# Reading a nanobody interface on a DUF4406 protein

The surface this nanobody covers spans helices, strands and loops of a DUF4406 domain-containing protein from Methanobrevibacter sp., mixing greasy side chains with charged ones. Nothing was measured in a lab: structures and outcomes alike are computed.

Target: MSKLKIMLSRPMKGKTKTEIDKDTNEMANLIFDYYGEATYDIMSSIVEDHTEKSELECFSESIFFMSQADMLAMGHGWENSRGCKLEHEIAKAYNVPIIYLDDIKKELCE

Starting nanobody: QVQLVESGGGLVQTGGSLRLSCAASGRTFSGFTMGWFRQAPGKEREFVSSILWARDRTFYANSVKGRFTISRDNAKNTVYLQMNSLKAEDTAVYYCAAWPGPSEEPDEDDDNVYWGQGTQVTVSS

A model of the two together, with the target as the first chain:
Amino acid sequence: MSKLKIMLSRPMKGKTKTEIDKDTNEMANLIFDYYGEATYDIMSSIVEDHTEKSELECFSESIFFMSQADMLAMGHGWENSRGCKLEHEIAKAYNVPIIYLDDIKKELCE
Amino acid sequence: QVQLVESGGGLVQTGGSLRLSCAASGRTFSGFTMGWFRQAPGKEREFVSSILWARDRTFYANSVKGRFTISRDNAKNTVYLQMNSLKAEDTAVYYCAAWPGPSEEPDEDDDNVYWGQGTQVTVSS
């Protein structure tokens, strides 16, 4: 039984690694609560502000993860993030299914 | 190859019943909402019913509430539409659809909606 592979798209600009990890865990918990623990693997690109990787190198890794994913999941605030908007546009252009975690959260609260 | 394949259509008298099935294959559909649309001759395609993945929450068009019941078998990647008390107005090609996220209907701009080929339902008096 293959697992559902979900790539996360989440805002990172102006956030510490601790804040990004917290956001990532929140997104993963929403996915777990809605989809169940046995049905998914979460794929996430890690953007580091180091001389080892440029923003474009990190974005290229995101595109690679997206190519392996069954879905792209948009995190809270994605509409105000350049990186998330670009990932969203690529997913639309290449027919990668998109889910919006704000909608998942709303459904879980009903 | 992604496929949604409908079956169970046919000819039935007014007041009769039919059960449509739609089997999905070719990728994982875990997490997808599945649903039914229909298109009568000379009319635009219209929403009939949908069912969310994880919570079995269901939605119905007003014209079919109380007569139609949607269900799914996630292990078989199959969605069903039980159609009771059929009327002449229910005559249409019925399409199965699958889309991501927990929405009642897919966004019209969403290129990620998978469609079946359709099955004819004809209700005669």
């Amino acid at each position: 039984m293959s697992k559902l592979k979900i790539m996360l798209s989440r805002p990172m600009k102006g956030k510490t690694k601790t804040e990004i990890d917290k956001d990532t865990n929140e997104m993963a918990n929403l996915i777990f609560d809605y989809y169940g623990e046995a049905t998914y693997d979460i794929m996430s690109s890690i953007v580091e502000d180091h001389t080892e990787k440029s923003e474009l190198e990190c974005f290229s890794e995101s595109i690679f993860f997206m190519s392996q994913a069954d879905m792209l999941a948009m995190g809270h605030g994605w509409e105000n993030s350049r990186g998330c908007k670009l990932e969203h546009e690529i997913a639309k252009a290449y027919n990668v299914p998109i889910i919006y975690l704000d909608d998942i959260k709303k459904e879980l609260c009903e | 190859q992604v496929q949604l394949v409908e079956s169970g259509g046919g000819l039935v008298q007014t007041g009769g019943s039919l059960r449509l099935s739609c089997a999905a294959s070719g990728r994982t559909f875990s997490g997808f909402t599945m649903g039914w649309f229909r298109q009568a001759p000379g009319k635009e395609r219209e929403f009939v019913s949908s069912i969310l993945w994880a919570r079995d929450r269901t939605f119905y068009a007003n014209s079919v509430k109380g007569r139609f019941t949607i269900s799914r078998d996630n292990a078989k990647n199959t969605v069903y539409l039980q159609m009771n008390s059929l009327k002449a107005e229910d005559t249409a090609v019925y399409y199965c659809a699958a889309w991501p996220g927990p929405s009642e209907e897919p966004d019209e701009d969403d290129d990620n909606v998978y469609w079946g080929q359709g099955t004819q339902v004809t209700v005669s008096s």

Numbering is sequential along each chain, not by an antibody scheme. Residues belong to the nanobody unless marked as the target's. Each design is built on, and compared with, the working design, the best so far.

## Design 1: G31E, R55D, N112I

Do G31E, R55D and N112I help or hurt?

Result: They hurt predicted binding badly, leaving no reliable pose. G31 grazes target Y35 and M71, and N112 rests on target P97. R55 hydrogen-bonds to the backbone of target E107, L108 and E110, an acidic stretch that may repel aspartate.

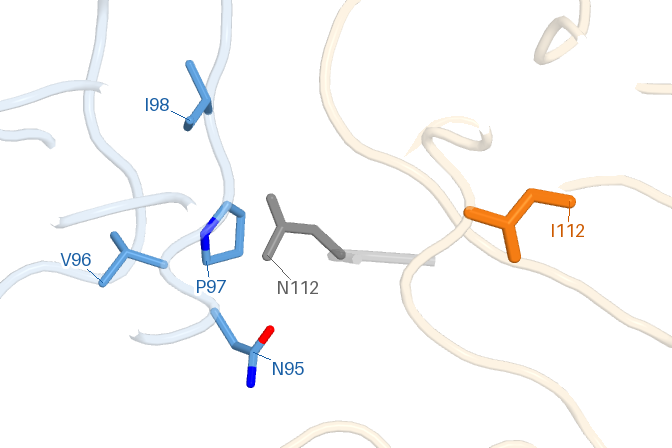
N112I overlaid on the earlier pose near target P97, with the old side chain gray, the new orange and target residues blue. Here and below, any dashes link polar atoms that lie close in one sampled model; the text counts only contacts that most of the models share.

## Design 2: S30I, F32Y, D111Y

What is the expected binding outcome of S30I, F32Y and D111Y?

Result: Probably improved binding, and this becomes the working design. Two small polar residues that hardly made contact give way to larger ones. In CDR1, I30 packs against target L4 and T39, its backbone bonding to target Y40. In CDR3, Y111 lies against target K92 and N95. Y32 keeps phenylalanine's contact with target P97 but not M71. The added packing plausibly outweighs contacts lost with target D70 and I98.

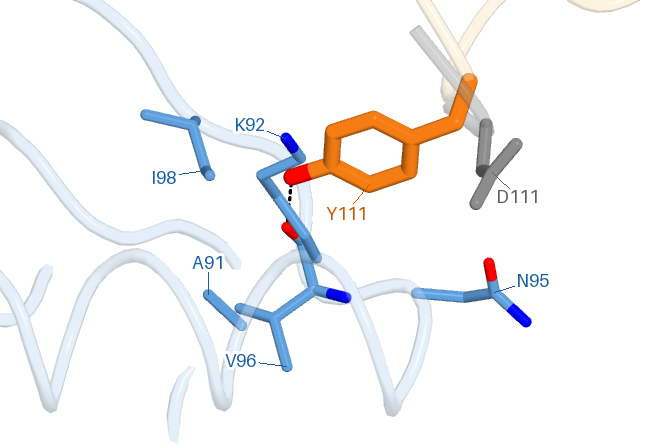
D111Y beside target K92 and N95.

## Design 3: R55Y, R57H, P100R

Can I order R55Y, R57H and P100R without worrying about losing binding?

Result: No, predicted binding drops sharply, with no dependable pose. Both CDR2 arginines form salt bridges with target E107, and R57 also with target E110. Tyrosine and mostly neutral histidine are unlikely to replace them. P100 only brushes target I98 and I99.

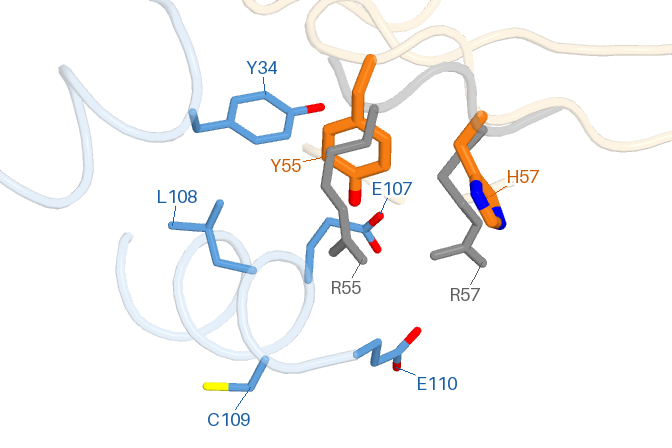
R55Y and R57H overlaid on the earlier pose near target E107 and E110.

## Design 4: Y32A, L52V, N112W

Do Y32A, L52V and N112W help or hurt?

Result: They hurt greatly in the prediction, and no trustworthy pose emerges. Y32 and N112 flank target P97, while L52 meets target E107. Shrinking two side chains may remove packing, and tryptophan may crowd the proline.

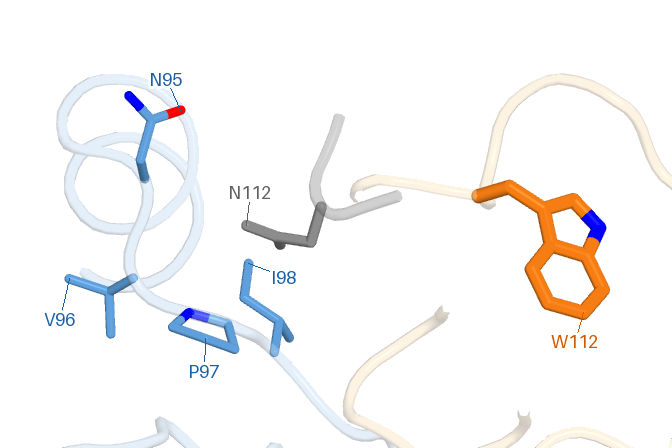
N112W overlaid on the earlier pose near target P97.

## Design 5: A54N, E108P, Y111D

What is the expected binding outcome of A54N, E108P and Y111D?

Result: Probably much diminished binding, without a settled pose. A54 sits against target Y34, and E108 has no lasting contact. Y111D removes the ring lying on target K92 and N95, a plausible cost.

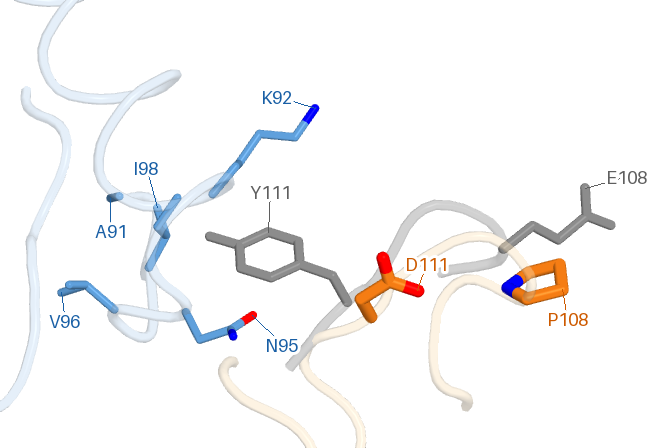
Y111D and E108P overlaid on the earlier pose, with target K92 and N95.

## Design 6: G31T, R55H, P102I

Can I order G31T, R55H and P102I without worrying about losing binding?

Result: No, binding likely falls steeply, and the model cannot place the nanobody reliably. P102 nestles among target Y34, D103, I104 and E107, where branched isoleucine may fit poorly. R55H gives up a dependable positive charge, and G31T adds bulk near target Y35.

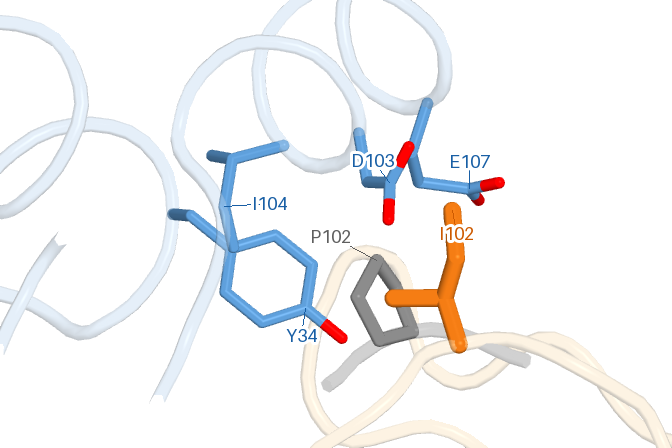
P102I overlaid on the earlier pose among target Y34, D103, I104 and E107.

## Design 7: R27H, I30L, Y32E

Do R27H, I30L and Y32E help or hurt?

Result: They hurt predicted binding. H27 loses arginine's faint contacts, L30 keeps target T39 and Y40 but leaves target L4, and E32 leaves target P97. Although F29 now reaches that proline, thinner CDR1 packing may explain the decline.

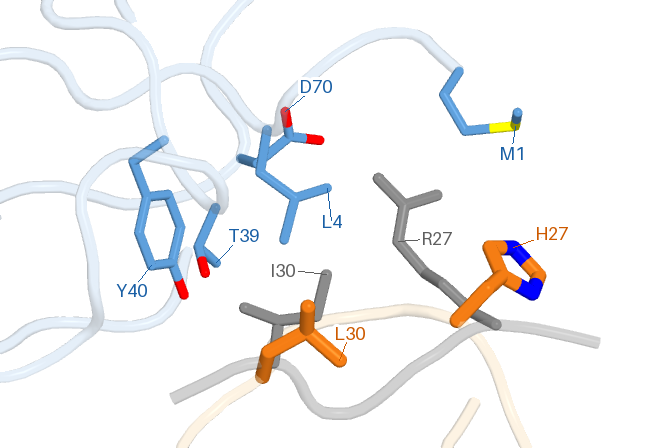
I30L and R27H near target L4, T39 and Y40.

## Design 8: G31L, L52A, A54W

What is the expected binding outcome of G31L, L52A and A54W?

Result: Probably diminished binding. L31 gains packing on target L4, Y35 and M71, and W54 extends from target Y34 to E107 and L108. However, A52 loses target E107, and hydrogen bonds from I30 to target Y40 and R55 to target E107 disappear. Extra bulk may displace well-seated neighbours.

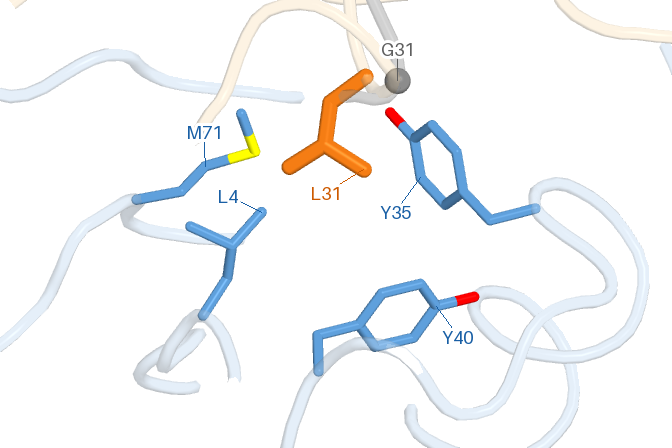
G31L among target L4, Y35 and M71.

## Design 9: Y32E, L52M, Y111I

Can I order Y32E, L52M and Y111I without worrying about losing binding?

Result: No, a large drop is predicted, with no convincing pose. The aromatic rings on target P97 and on target K92 and N95 both go, and L52 changes shape beside target E107. Design 7 retains a pose with Y32E, so that substitution alone seems an incomplete explanation.

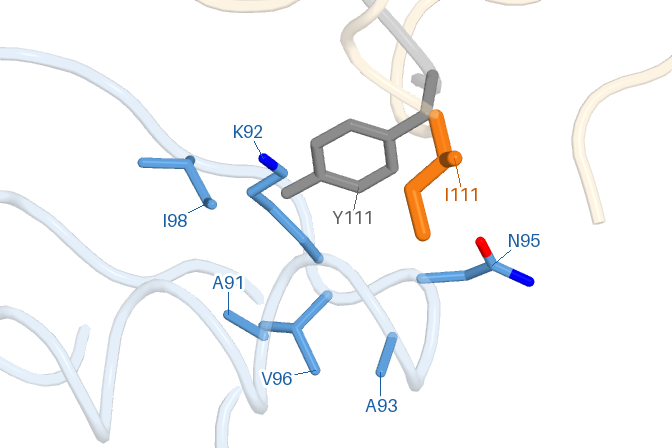
Y111I near target K92 and N95.

## Design 10: A54N, D56G, E108P

Do A54N, D56G and E108P help or hurt?

Result: They help predicted binding, giving a new working design. N54 keeps alanine's packing on target Y34, and its amide adds hydrogen bonds to the backbone of target D33 and Y34. R55 gains packing on target E110. Positions 56 and 108 make no lasting contact before or after, but could influence loop shape or charge. Design 5 shares A54N and E108P, so its decline presumably reflects losing Y111, lacking G56, or both.

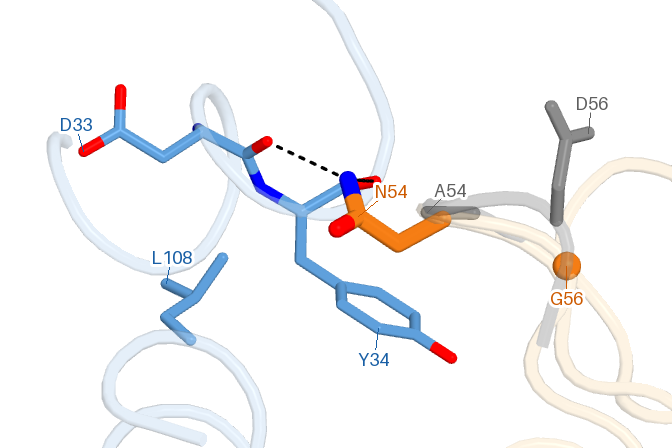
A54N and D56G near target D33 and Y34.

## Design 11: R27M, T33R, N54P

What is the expected binding outcome of R27M, T33R and N54P?

Result: Probably far weaker binding, with no credible pose. In the working design, R27 packs on target M1 and L4 and bonds to the backbone of target S2. Neither methionine nor proline has a side chain able to donate the bonds being replaced. T33R adds bulk near target Y34.

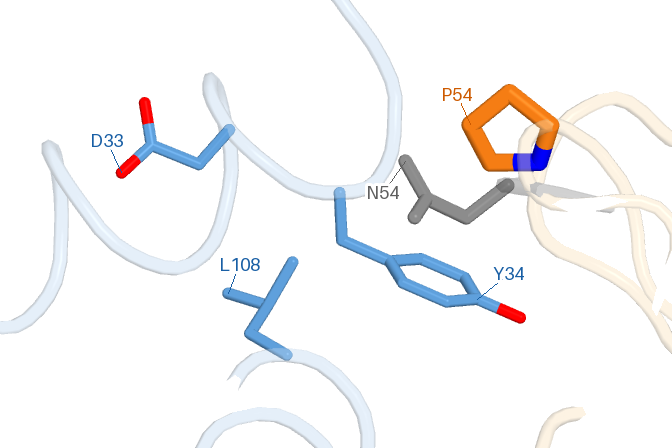
N54P overlaid on the earlier pose near target D33 and Y34.

## Design 12: R27Y, N54T, Y111F

Can I order R27Y, N54T and Y111F without worrying about losing binding?

Result: No, binding likely drops. Y111 now spans target K92, N95, V96 and I98, bonding to the V96 backbone. Phenylalanine, lacking the hydroxyl, keeps only target K92 and I98. Y27 and T54 still pack but lose their hydrogen bonds, and W53 leaves target Y35. Packing alone seems insufficient.

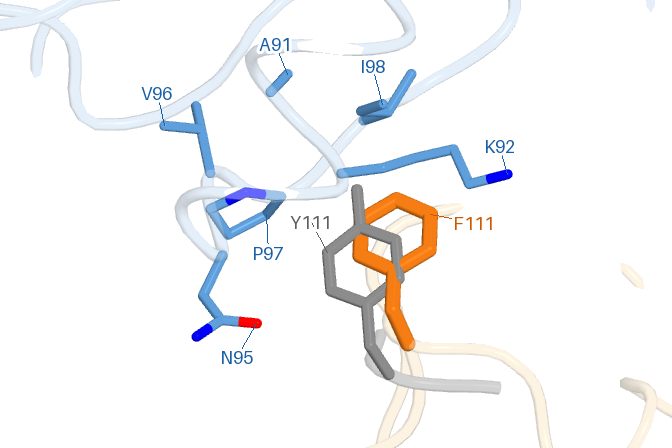
Y111F beside target K92, V96 and I98.

## Design 13: G31L, W53M, Y111W

Do G31L, W53M and Y111W help or hurt?

Result: They hurt predicted binding severely. L31 gains contacts with target L4, Y35 and M71, but M53 loses tryptophan's packing on target Y34 and Y35 and its bond to the latter's backbone. W111 merely skims target K92 and N95, suggesting a larger ring fits poorly. R27 also loses its contacts.

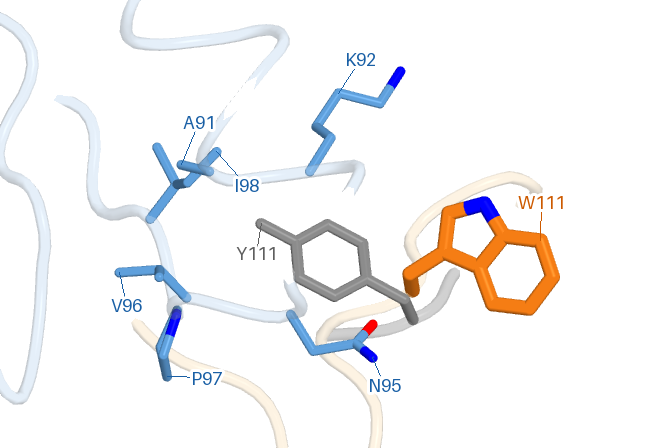
Y111W near target K92 and N95.

## Design 14: R27Y, R55K, Y111L

What is the expected binding outcome of R27Y, R55K and Y111L?

Result: Probably diminished binding. Y27 adds packing on target T39 but loses the bond to target S2. K55 bonds to the backbone of target L108 and E110, yet misses the salt bridge to target E107 despite its charge. L111 only grazes target N95. Any of these losses could contribute.

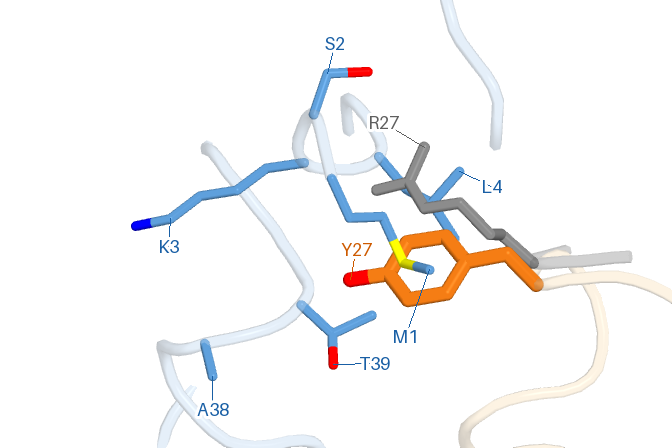
R27Y near target M1, S2, L4 and T39.

## Design 15: I30Q, N54V, Y111T

Can I order I30Q, N54V and Y111T without worrying about losing binding?

Result: No, predicted binding falls a long way. Q30 adds hydrogen bonds to target Y35 and T39, but V54 packs on target Y34 and L108 without asparagine's bonds. T111 makes only a bond to target N95, and R27 loses its contacts. The new bonds apparently cannot compensate.

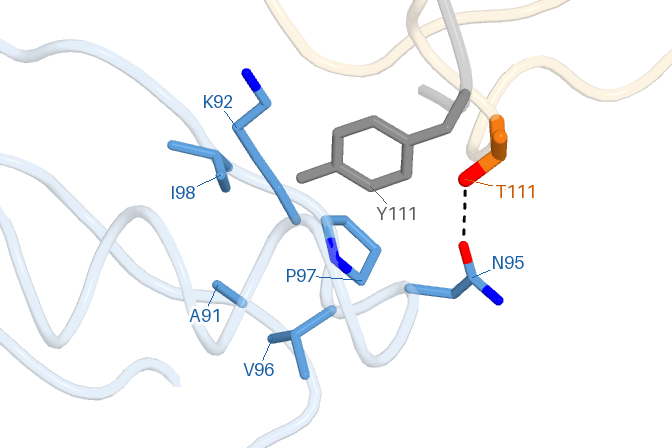
Y111T near target N95.

## Design 16: L52F, N54M, R55F

Do L52F, N54M and R55F help or hurt?

Result: They hurt heavily in the model, which finds no reliable pose. F52 adds bulk where leucine meets target E107. Greasy side chains at 54 and 55 cannot supply the hydrogen bonds to target D33 and Y34 or the salt bridge to target E107, probably a poor trade.

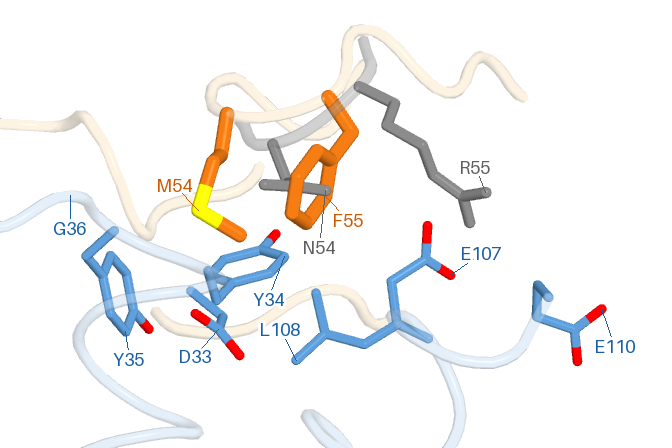
R55F and N54M overlaid on the earlier pose near target Y34, E107 and E110.

## What this target wants

Design 10 is the best overall, carrying S30I, F32Y, A54N, D56G, E108P and D111Y. Its predicted binding is far better than the start's, with moderate confidence in the interface.

Final nanobody: QVQLVESGGGLVQTGGSLRLSCAASGRTFIGYTMGWFRQAPGKEREFVSSILWNRGRTFYANSVKGRFTISRDNAKNTVYLQMNSLKAEDTAVYYCAAWPGPSEEPDPDDYNVYWGQGTQVTVSS

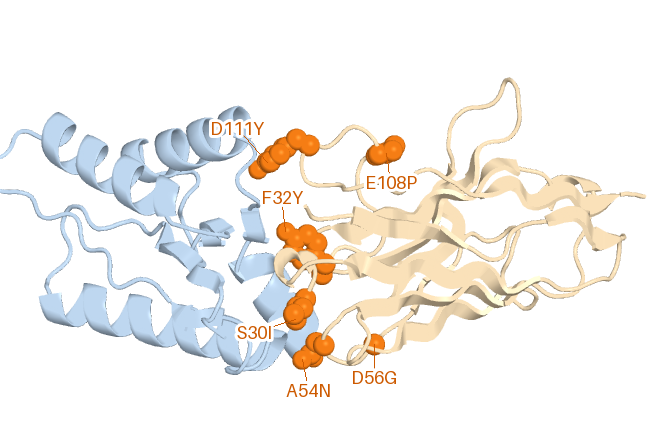
The final complex, target pale blue and nanobody pale orange, with substituted side chains as orange spheres.

Substitutions always come in threes, so preferences at single positions are inferences. In CDR2, the predictions favor arginines at 55 and 57 facing target E107 and E110, with leucine at 52 alongside. Tryptophan at 53 and asparagine at 54 both pack and bond to the backbone along target D33 to Y35.

In CDR1, they favor arginine at 27 by the start of the target chain and isoleucine at 30 against target T39. In CDR3, they favor prolines at 100 and 102, packing on target I99 and I104 respectively, and tyrosine at 111, offering both a ring and a hydroxyl near target V96.

They disfavor removing the CDR2 positive charges, enlarging G31, replacing Y111, and trading hydrogen bonds to the target's backbone for greasy bulk.